# Fitting a minibinder to a helix-turn-helix protein

Arginine poses an awkward problem for a binder: its tip is charged and wants polar partners, while its stem can pack like a hydrocarbon. The site on our target, a bacterial helix-turn-helix domain-containing protein, mixes several arginines with nonpolar side chains across helices, strands and loops. A binder has to accommodate both kinds of chemistry.

The target sequence: MSQFSRLLTTKALADRWGVSNRSLEGRRLRGEGPPFVKIGASVRYRLEDVEAWLVAQTRQSTSDQGPDQDAA

The starting design, a 91-residue minibinder: QRRFSRELREIARNYLIADDRLTEAKEAYDASGGKDKRLERIILRYWDLLDRLLDRAMEAISAGAEEEAEEKMSEEEFARFFRAALAEAAQ

The predicted pose of the binder on its target:
């Protein structure tokens, strides 16, 4: 890759995952999507960060609740 | 002195306007508790507009550099250059 390589647009990432662009944007609005970087207000995704996030999601499914259970 | 093409400056100006509108909509959306579907739709439309404006900026900047095929702009170089264009437009 030799241009703006390794940064994916929202559309490019959605296409890789087989989901609609609007679905990925909705997840982002709800704070439920993969990590992203900003160029101004625009969002781009580093492929490496997205892949690391997917691995972490698999492992985090059992431990998500610990900190929030202490809120009082 | 001019560092940016007229096209890039116009894109940057429109980008800042859209960003201001997005910020306002997001604040209203948060104030509604994240339940106002009209505001959600507005936010998603501004995100789409901002993405299109960024794509146009990338095309405009790349057209100026493409004759040097070995001199490809990295993601960080593009981000820095476009942020400079936004800063100029904000003046």
């Amino acid at each position: 890759m030799s241009q703006f390589s390794r940064l994916l647009t929202t559309k490019a990432l959605a296409d890789r995952w087989g989901v609609s662009n609007r679905s990925l944007e909705g997840r982002r609005l709800r704070g439920e999507g993969p990590p992203f970087v900003k160029i101004g207000a625009s969002v781009r995704y580093r492929l490496e960060d997205v892949e690391a996030w997917l691995v972490a999601q698999t492992r985090q499914s059992t431990s998500d609740q610990g900190p929030d259970q202490d809120a009082a | 002195q001019r560092r940016f093409s007229r096209e890039l400056r116009e894109i940057a100006r429109n980008y800042l306007i859209a960003d201001d509108r997005l910020t306002e909509a997001k604040e209203a959306y948060d104030a509604s508790g994240g339940k106002d579907k009209r505001l959600e739709r507005i936010i998603l439309r501004y995100w789409d507009l901002l993405d299109r404006l960024l794509d146009r900026a990338m095309e405009a900047i790349s057209a100026g550099a493409e004759e040097e095929a070995e001199e490809k702009m990295s993601e960080e170089e593009f981000a820095r250059f476009f942020r400079a264009a936004l800063a100029e437009a904000a003046q």

All the structures and binding effects here come from computation, and none has been measured. Mutations are always in the binder, and each step starts from the best design so far.

1. What does p.Leu54Gln do in the binder's second helix? The starting design has no reliable docked position, so Leu54 has no known partners. The variant is predicted to bind worse. It also lacks a reliable position, leaving no contacts to explain the result.

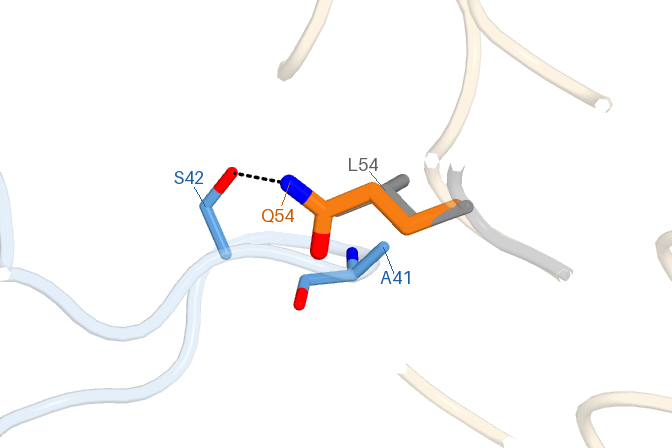
The p.Leu54Gln overlay near target Ala41 and Ser42, with the old side chain gray, the new one orange and target residues blue. In every panel, a dashed line is a polar contact in that particular model; some don't hold up in repeat predictions, and the text doesn't count them.

2. How does a ring fare at the same spot, with p.Leu54His? Leucine's partners are still unknown. Predicted binding is reduced, and the placement stays uncertain. Glutamine and histidine are both more polar than leucine, which suggests a preference for hydrocarbon here.

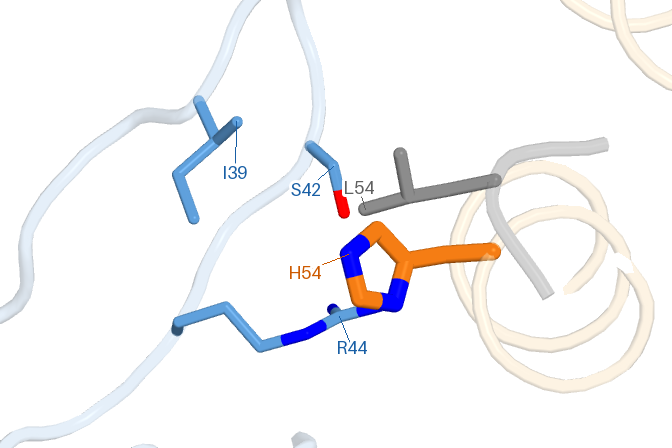
Target Ile39, Ser42 and Arg44 around p.Leu54His.

3. What about p.Leu44Phe, also in the second helix? Leu44 likewise has no contacts we can trust. Predicted affinity rises sharply, and this becomes the best design so far. The binder now docks convincingly, with Phe44 lying against the target's Arg22, Glu25, Gly26 and Leu29. Glycine has no side chain, so it probably leaves room for a broad ring to settle on the target helix.

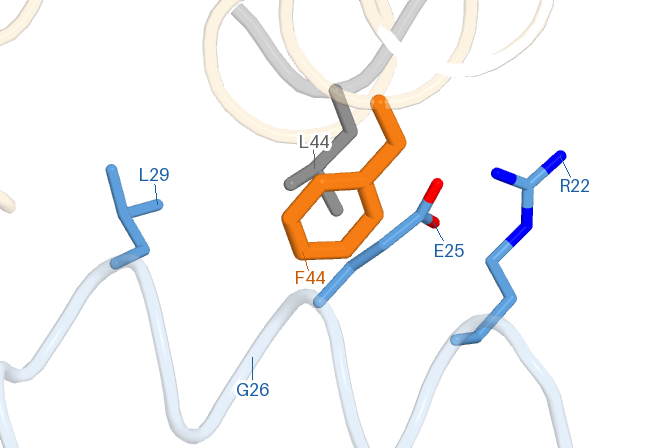
The p.Leu44Phe site with target Arg22, Glu25, Gly26 and Leu29.

4. Does branching matter next door, in p.Ile43Leu? Ile43 rests on the target's Leu29. The mutation is disfavored by the calculation. Leucine keeps that contact and the binder's Lys26 adds another to Leu29, so the contacts offer no clear explanation. Isoleucine's shape may simply fit better.

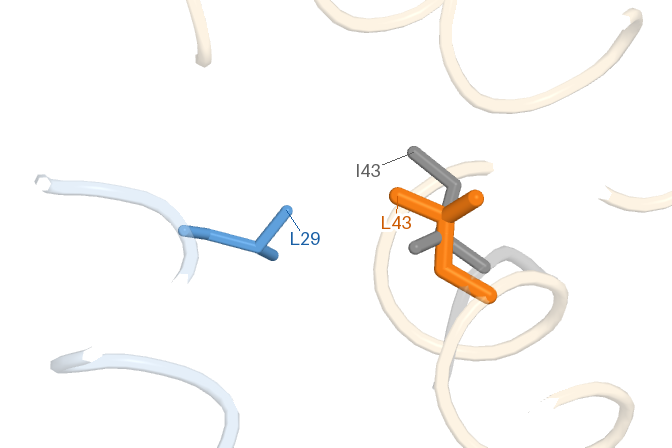
Target Leu29 beside p.Ile43Leu.

5. How does an acid compare with the ring, in p.Phe44Glu? Phe44 covers the target's Arg22, Glu25, Gly26 and Leu29. The variant is expected to be a much weaker binder, and it has no dependable docking. Glutamate could pair with Arg22, but it likely sacrifices the flat packing surface and brings negative charge near Glu25.

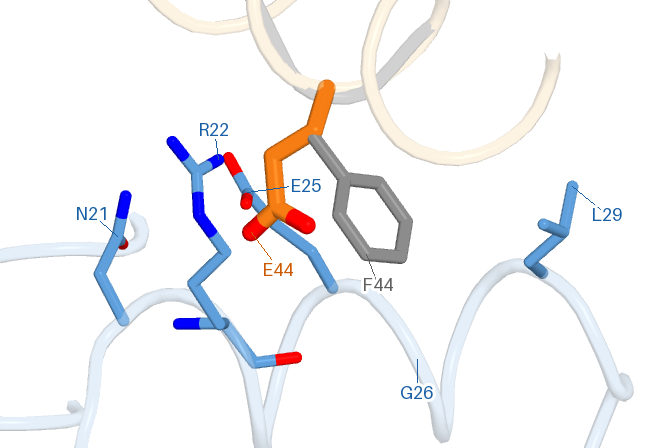
An overlay of p.Phe44Glu near target Asn21, Arg22, Glu25, Gly26 and Leu29.

6. What happens with p.Asp51Ser, further along the helix? Asp51 forms a salt bridge with Arg44 on a target strand. Predicted binding is greatly improved, and the serine is carried forward. Ser51 hydrogen-bonds to Arg44 through both backbone and side chain, although the binder's Ala79 and Arg83 lose contact with the target's Ile39 and Lys38. The smaller residue may let the helix sit closer to the strand.

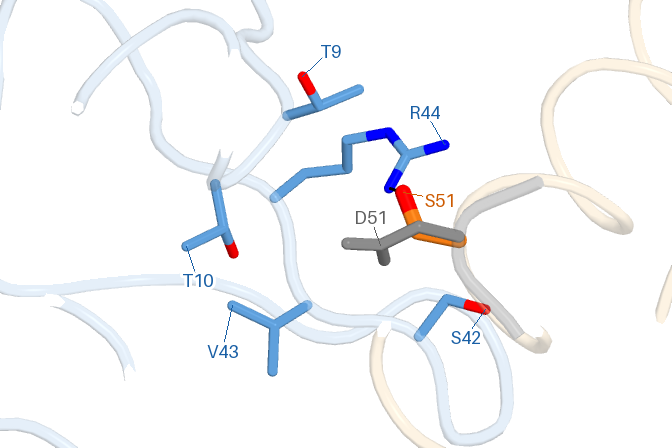
The p.Asp51Ser site with target Thr9, Thr10, Ser42, Val43 and Arg44.

7. Is p.Ser51His an equivalent way to offer hydrogen bonds? Ser51 is bonded to the target's Arg44. Predicted affinity falls steeply, and the binder's placement becomes uncertain. Histidine is polar but bulky, and its result fits the idea that space here is tight.

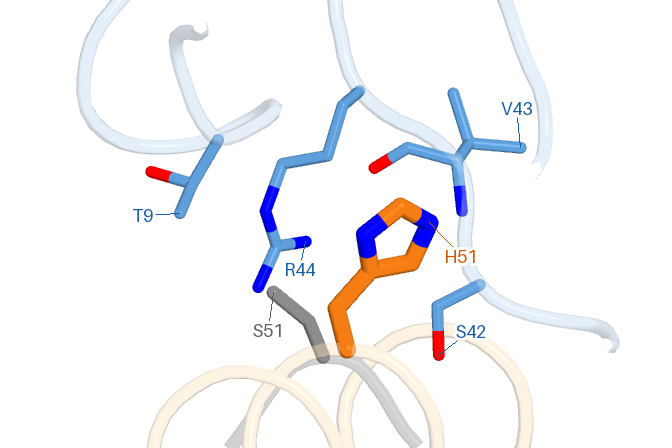
An overlay of p.Ser51His near target Thr9, Ser42, Val43 and Arg44.

8. What comes of combining p.Arg2Leu, p.Glu40Gln and p.Glu75Asp? Loop residue Arg2 has no lasting target contact, and Glu40 touches the target's Leu29. Glu75, in the third helix, lies against the target's Phe4 and Leu7 and forms a salt bridge with Arg46. The trio is predicted to bind far worse, with no reliable docking. Aspartate may be too short to do glutamate's job, but any of the three could be responsible.

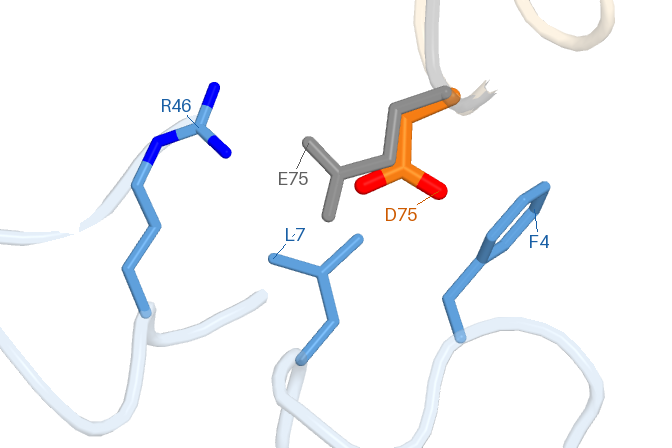
An overlay of p.Glu75Asp near target Phe4, Leu7 and Arg46.

9. How does a positive charge behave in p.Phe44Arg? The ring being replaced sits on the target's Arg22, Glu25, Gly26 and Leu29. The calculation strongly disfavors the change and finds no convincing placement. With leucine and both charges faring poorly against phenylalanine, aromatic packing seems to be what this patch rewards.

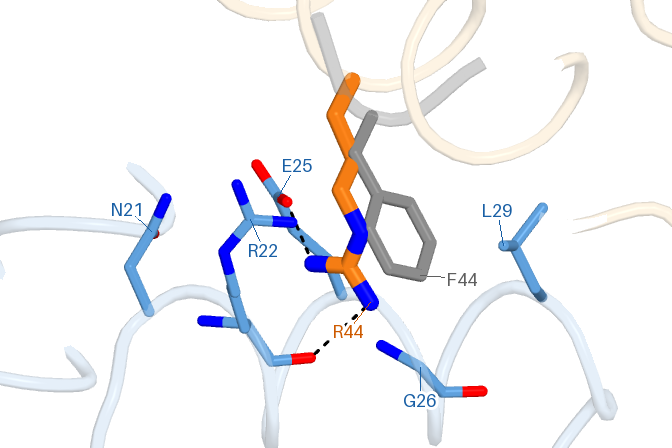
Target Asn21, Arg22, Glu25, Gly26 and Leu29 around p.Phe44Arg.

10. What if p.Phe44Arg comes with p.Asp48Arg and p.Ala79Val? Phe44 packs on the target helix, Asp48 hydrogen-bonds to its Asn21 while sitting near the like-charged Glu25, and Ala79 grazes the target's Ile39. Predicted binding is greatly reduced. Val79 packs against Ile39, but the new Arg44 only brushes Asn21 and Glu25, Arg48 finds no steady partner, and the binder's Tyr15 lets go of the target's Ala41. Losing the ring may be explanation enough, given step 9.

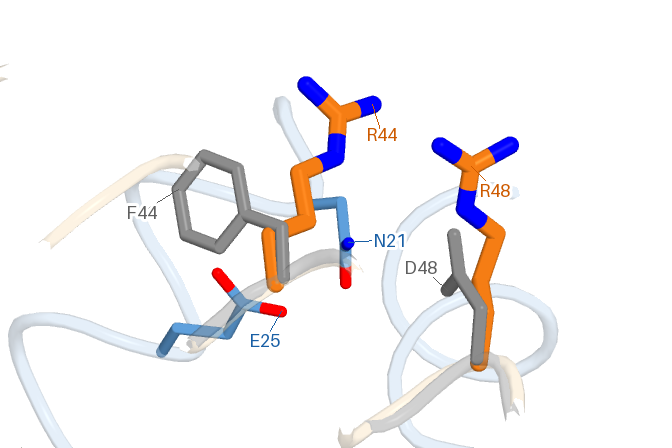
An overlay of p.Phe44Arg and p.Asp48Arg near target Asn21 and Glu25.

11. How do p.Tyr29Leu, p.Ile43Met and p.Asp55Gly fare together? Tyr29, in the first helix, and Ile43 both touch the target's Leu29, while Asp55 forms a salt bridge with its Arg44. This is expected to be a far weaker binder, and its position is unresolved. Altered packing, the missing charge and glycine's tendency to loosen helices could all contribute.

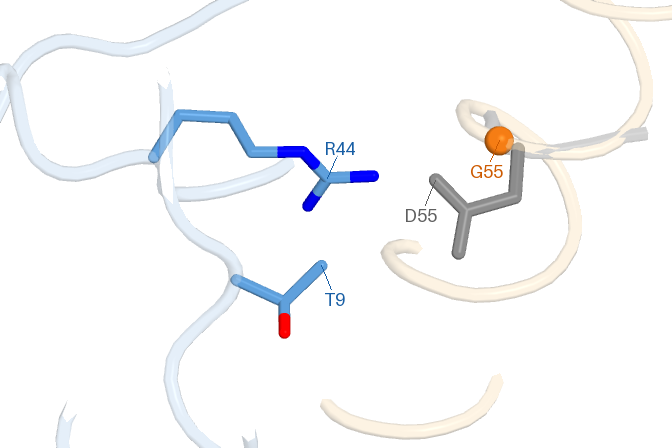
An overlay of p.Asp55Gly near target Thr9 and Arg44.

12. What is the effect of p.Tyr15His, p.Arg52Asp and p.Ala60Leu? Tyr15, in the first helix, packs against the target's Ala41 and hydrogen-bonds to Ser42 and to the backbone of Ile39, Ala41 and Ser42. Arg52 and Ala60 have no steady target partners. The combination is predicted to bind better, and all three are kept. His15 nestles against Gly40 and Ala41, retaining the bond to Ala41's backbone, while Asp52 and Leu60 make no lasting contact. The binder's Leu50 gains packing on Ala41 and Ser42, and Ala79 on Ile39. A smaller ring may allow a snugger fit, though no mutation can take the credit alone.

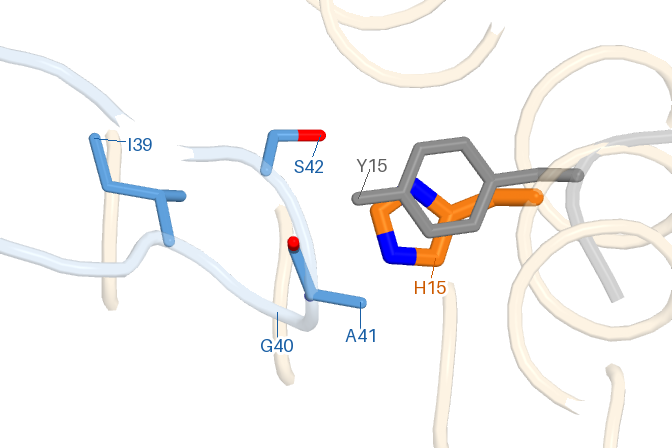
The p.Tyr15His site with target Ile39, Gly40, Ala41 and Ser42.

13. Where do p.Glu40Val, p.Leu54Gly and p.Glu75His lead? Glu40 touches the target's Leu29, Leu54 lies across its Ile39, Ser42 and Arg44, and Glu75 contacts Leu7 and pairs with Arg46. Predicted affinity falls a long way, and the docking is no longer dependable. Removing both a leucine's packing and a salt bridge is plausibly costly, but the effects cannot be separated.

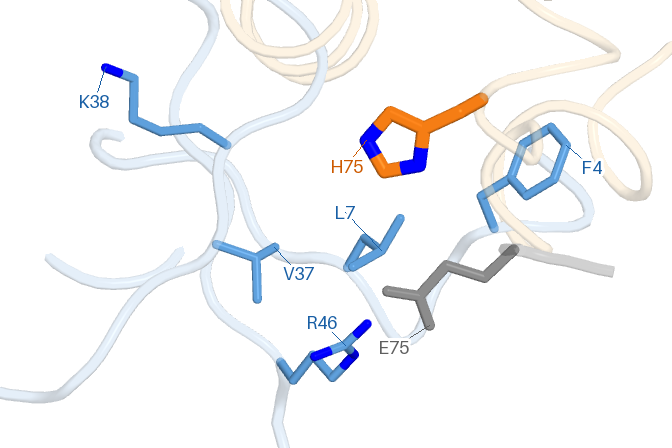
An overlay of p.Glu75His near target Phe4, Leu7, Val37, Lys38 and Arg46.

14. What about reshaping three nonpolar residues with p.Ile43Val, p.Leu50Ala and p.Met58Phe? Ile43 meets the target's Leu29, and Met58 its Phe4. Leu50 packs against Ala41 and Ser42, with a backbone hydrogen bond to the latter. The set is strongly disfavored by the calculation and has no trustworthy placement. The two smaller residues may leave gaps, or the larger one may crowd Phe4.

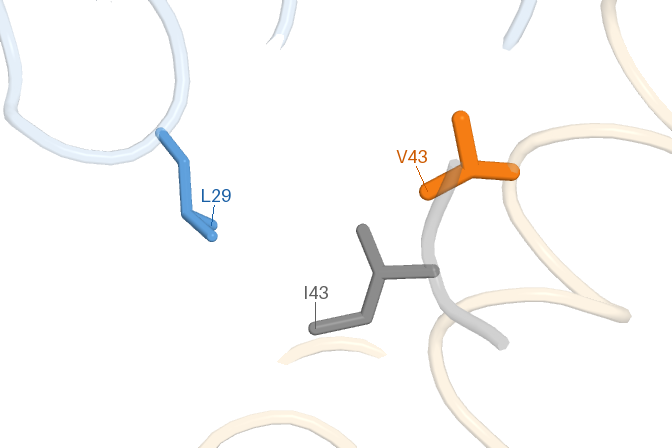
An overlay of p.Ile43Val near target Leu29.

15. What does p.Glu75Ile do on its own? Glu75 packs against the target's Leu7 and Arg46 and forms a salt bridge with that arginine. The variant is predicted to bind much worse, with no settled position. Isoleucine offers packing but no charge. Together with the aspartate and histidine variants, which carried other mutations, this suggests that glutamate's charge and reach both matter.

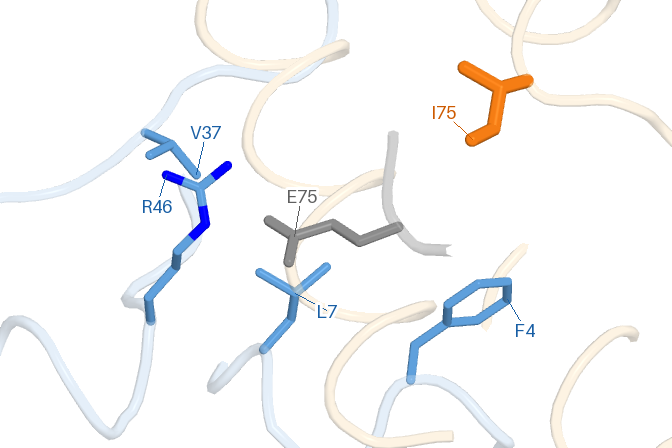
An overlay of p.Glu75Ile near target Phe4, Leu7, Val37 and Arg46.

16. What follows from removing three charges with p.Asp19Asn, p.Arg41Ser and p.Arg83Met? Asp19 touches the target's Ala41, Arg41 sits near the like-charged Arg22, and Arg83 hydrogen-bonds to the backbone of Lys38. Predicted binding is essentially unchanged, so the mutations are not kept. Asn19 still touches Ala41, Ser41 has no steady partner, Met83 only skims Gly40, and the binder's Ala79 leaves Ile39. Relief of repulsion may offset the lost contacts, or these charges may matter little.

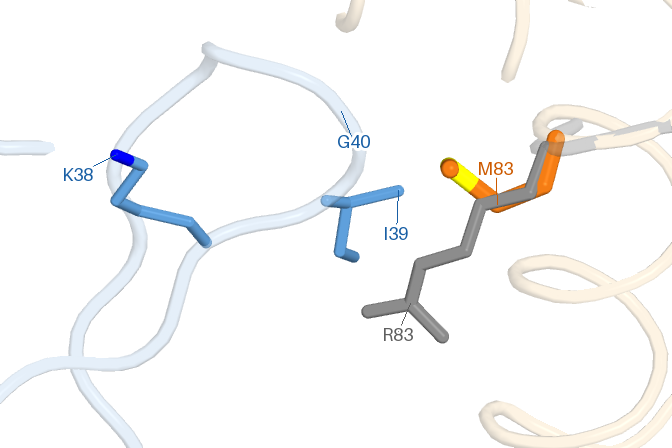
The p.Arg83Met site with target Lys38, Ile39 and Gly40.

17. How does p.Ser62Leu fare late in the second helix? Ser62 lightly brushes the target's Ser2, Gln3 and Phe4. Predicted affinity stays about level, and serine is retained. Leu62 does pack against Gln3 and Phe4, but extra contact with this possibly flexible end of the target seems to add little.

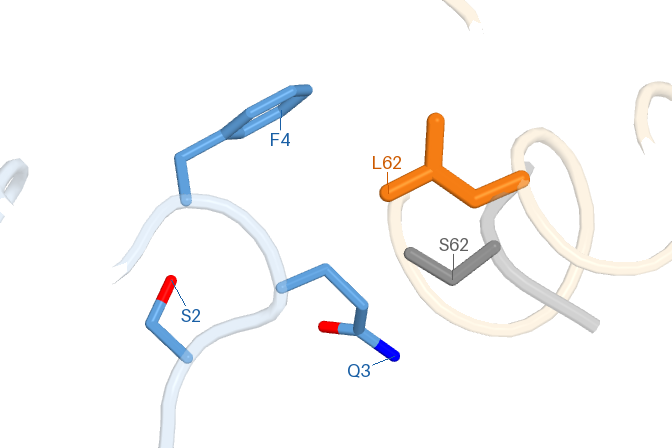
Target Ser2, Gln3 and Phe4 around p.Ser62Leu.

The best design overall comes from step 12 and carries p.Tyr15His, p.Leu44Phe, p.Asp51Ser, p.Arg52Asp and p.Ala60Leu. It has a confidently modelled interface and is predicted to bind far better than the start.

Its sequence: QRRFSRELREIARNHLIADDRLTEAKEAYDASGGKDKRLERIIFRYWDLLSDLLDRAMELISAGAEEEAEEKMSEEEFARFFRAALAEAAQ

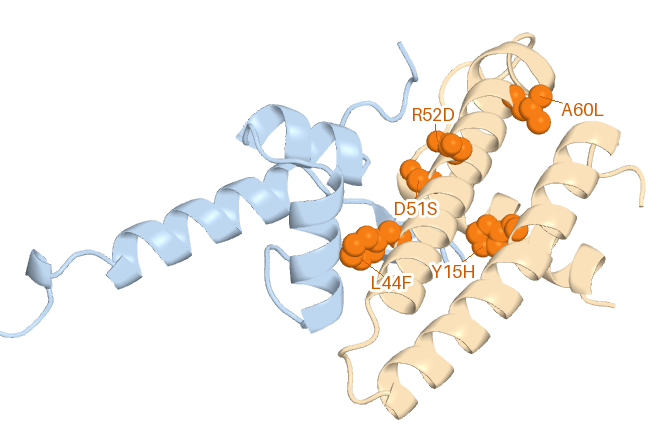
The final complex, with the target pale blue, the binder pale orange and side chains that differ from the start as orange spheres.

So what does this target want? The predictions favor an aromatic ring at binder position 44, against the target's Arg22, Glu25 and Gly26, and a small hydrogen-bonding serine at 51, facing the target's Arg44. They also favor glutamate at 75 to pair with the target's Arg46, isoleucine at 43 against its Leu29, and leucine at 54 across its Ile39, Ser42 and Arg44.

The evidence is less direct for the binder's His15 and Leu50 near the target's Ala41, and for Asp55's salt bridge, since these changed only in groups. The binder's Trp47, Phe78 and Phe82 add packing in the model but are untested.

The calculations argue against charge at binder position 44, bulk at 51, polar replacements at 54 and loss of the acid at 75. Extra contacts alone, as at position 62, need not raise predicted affinity.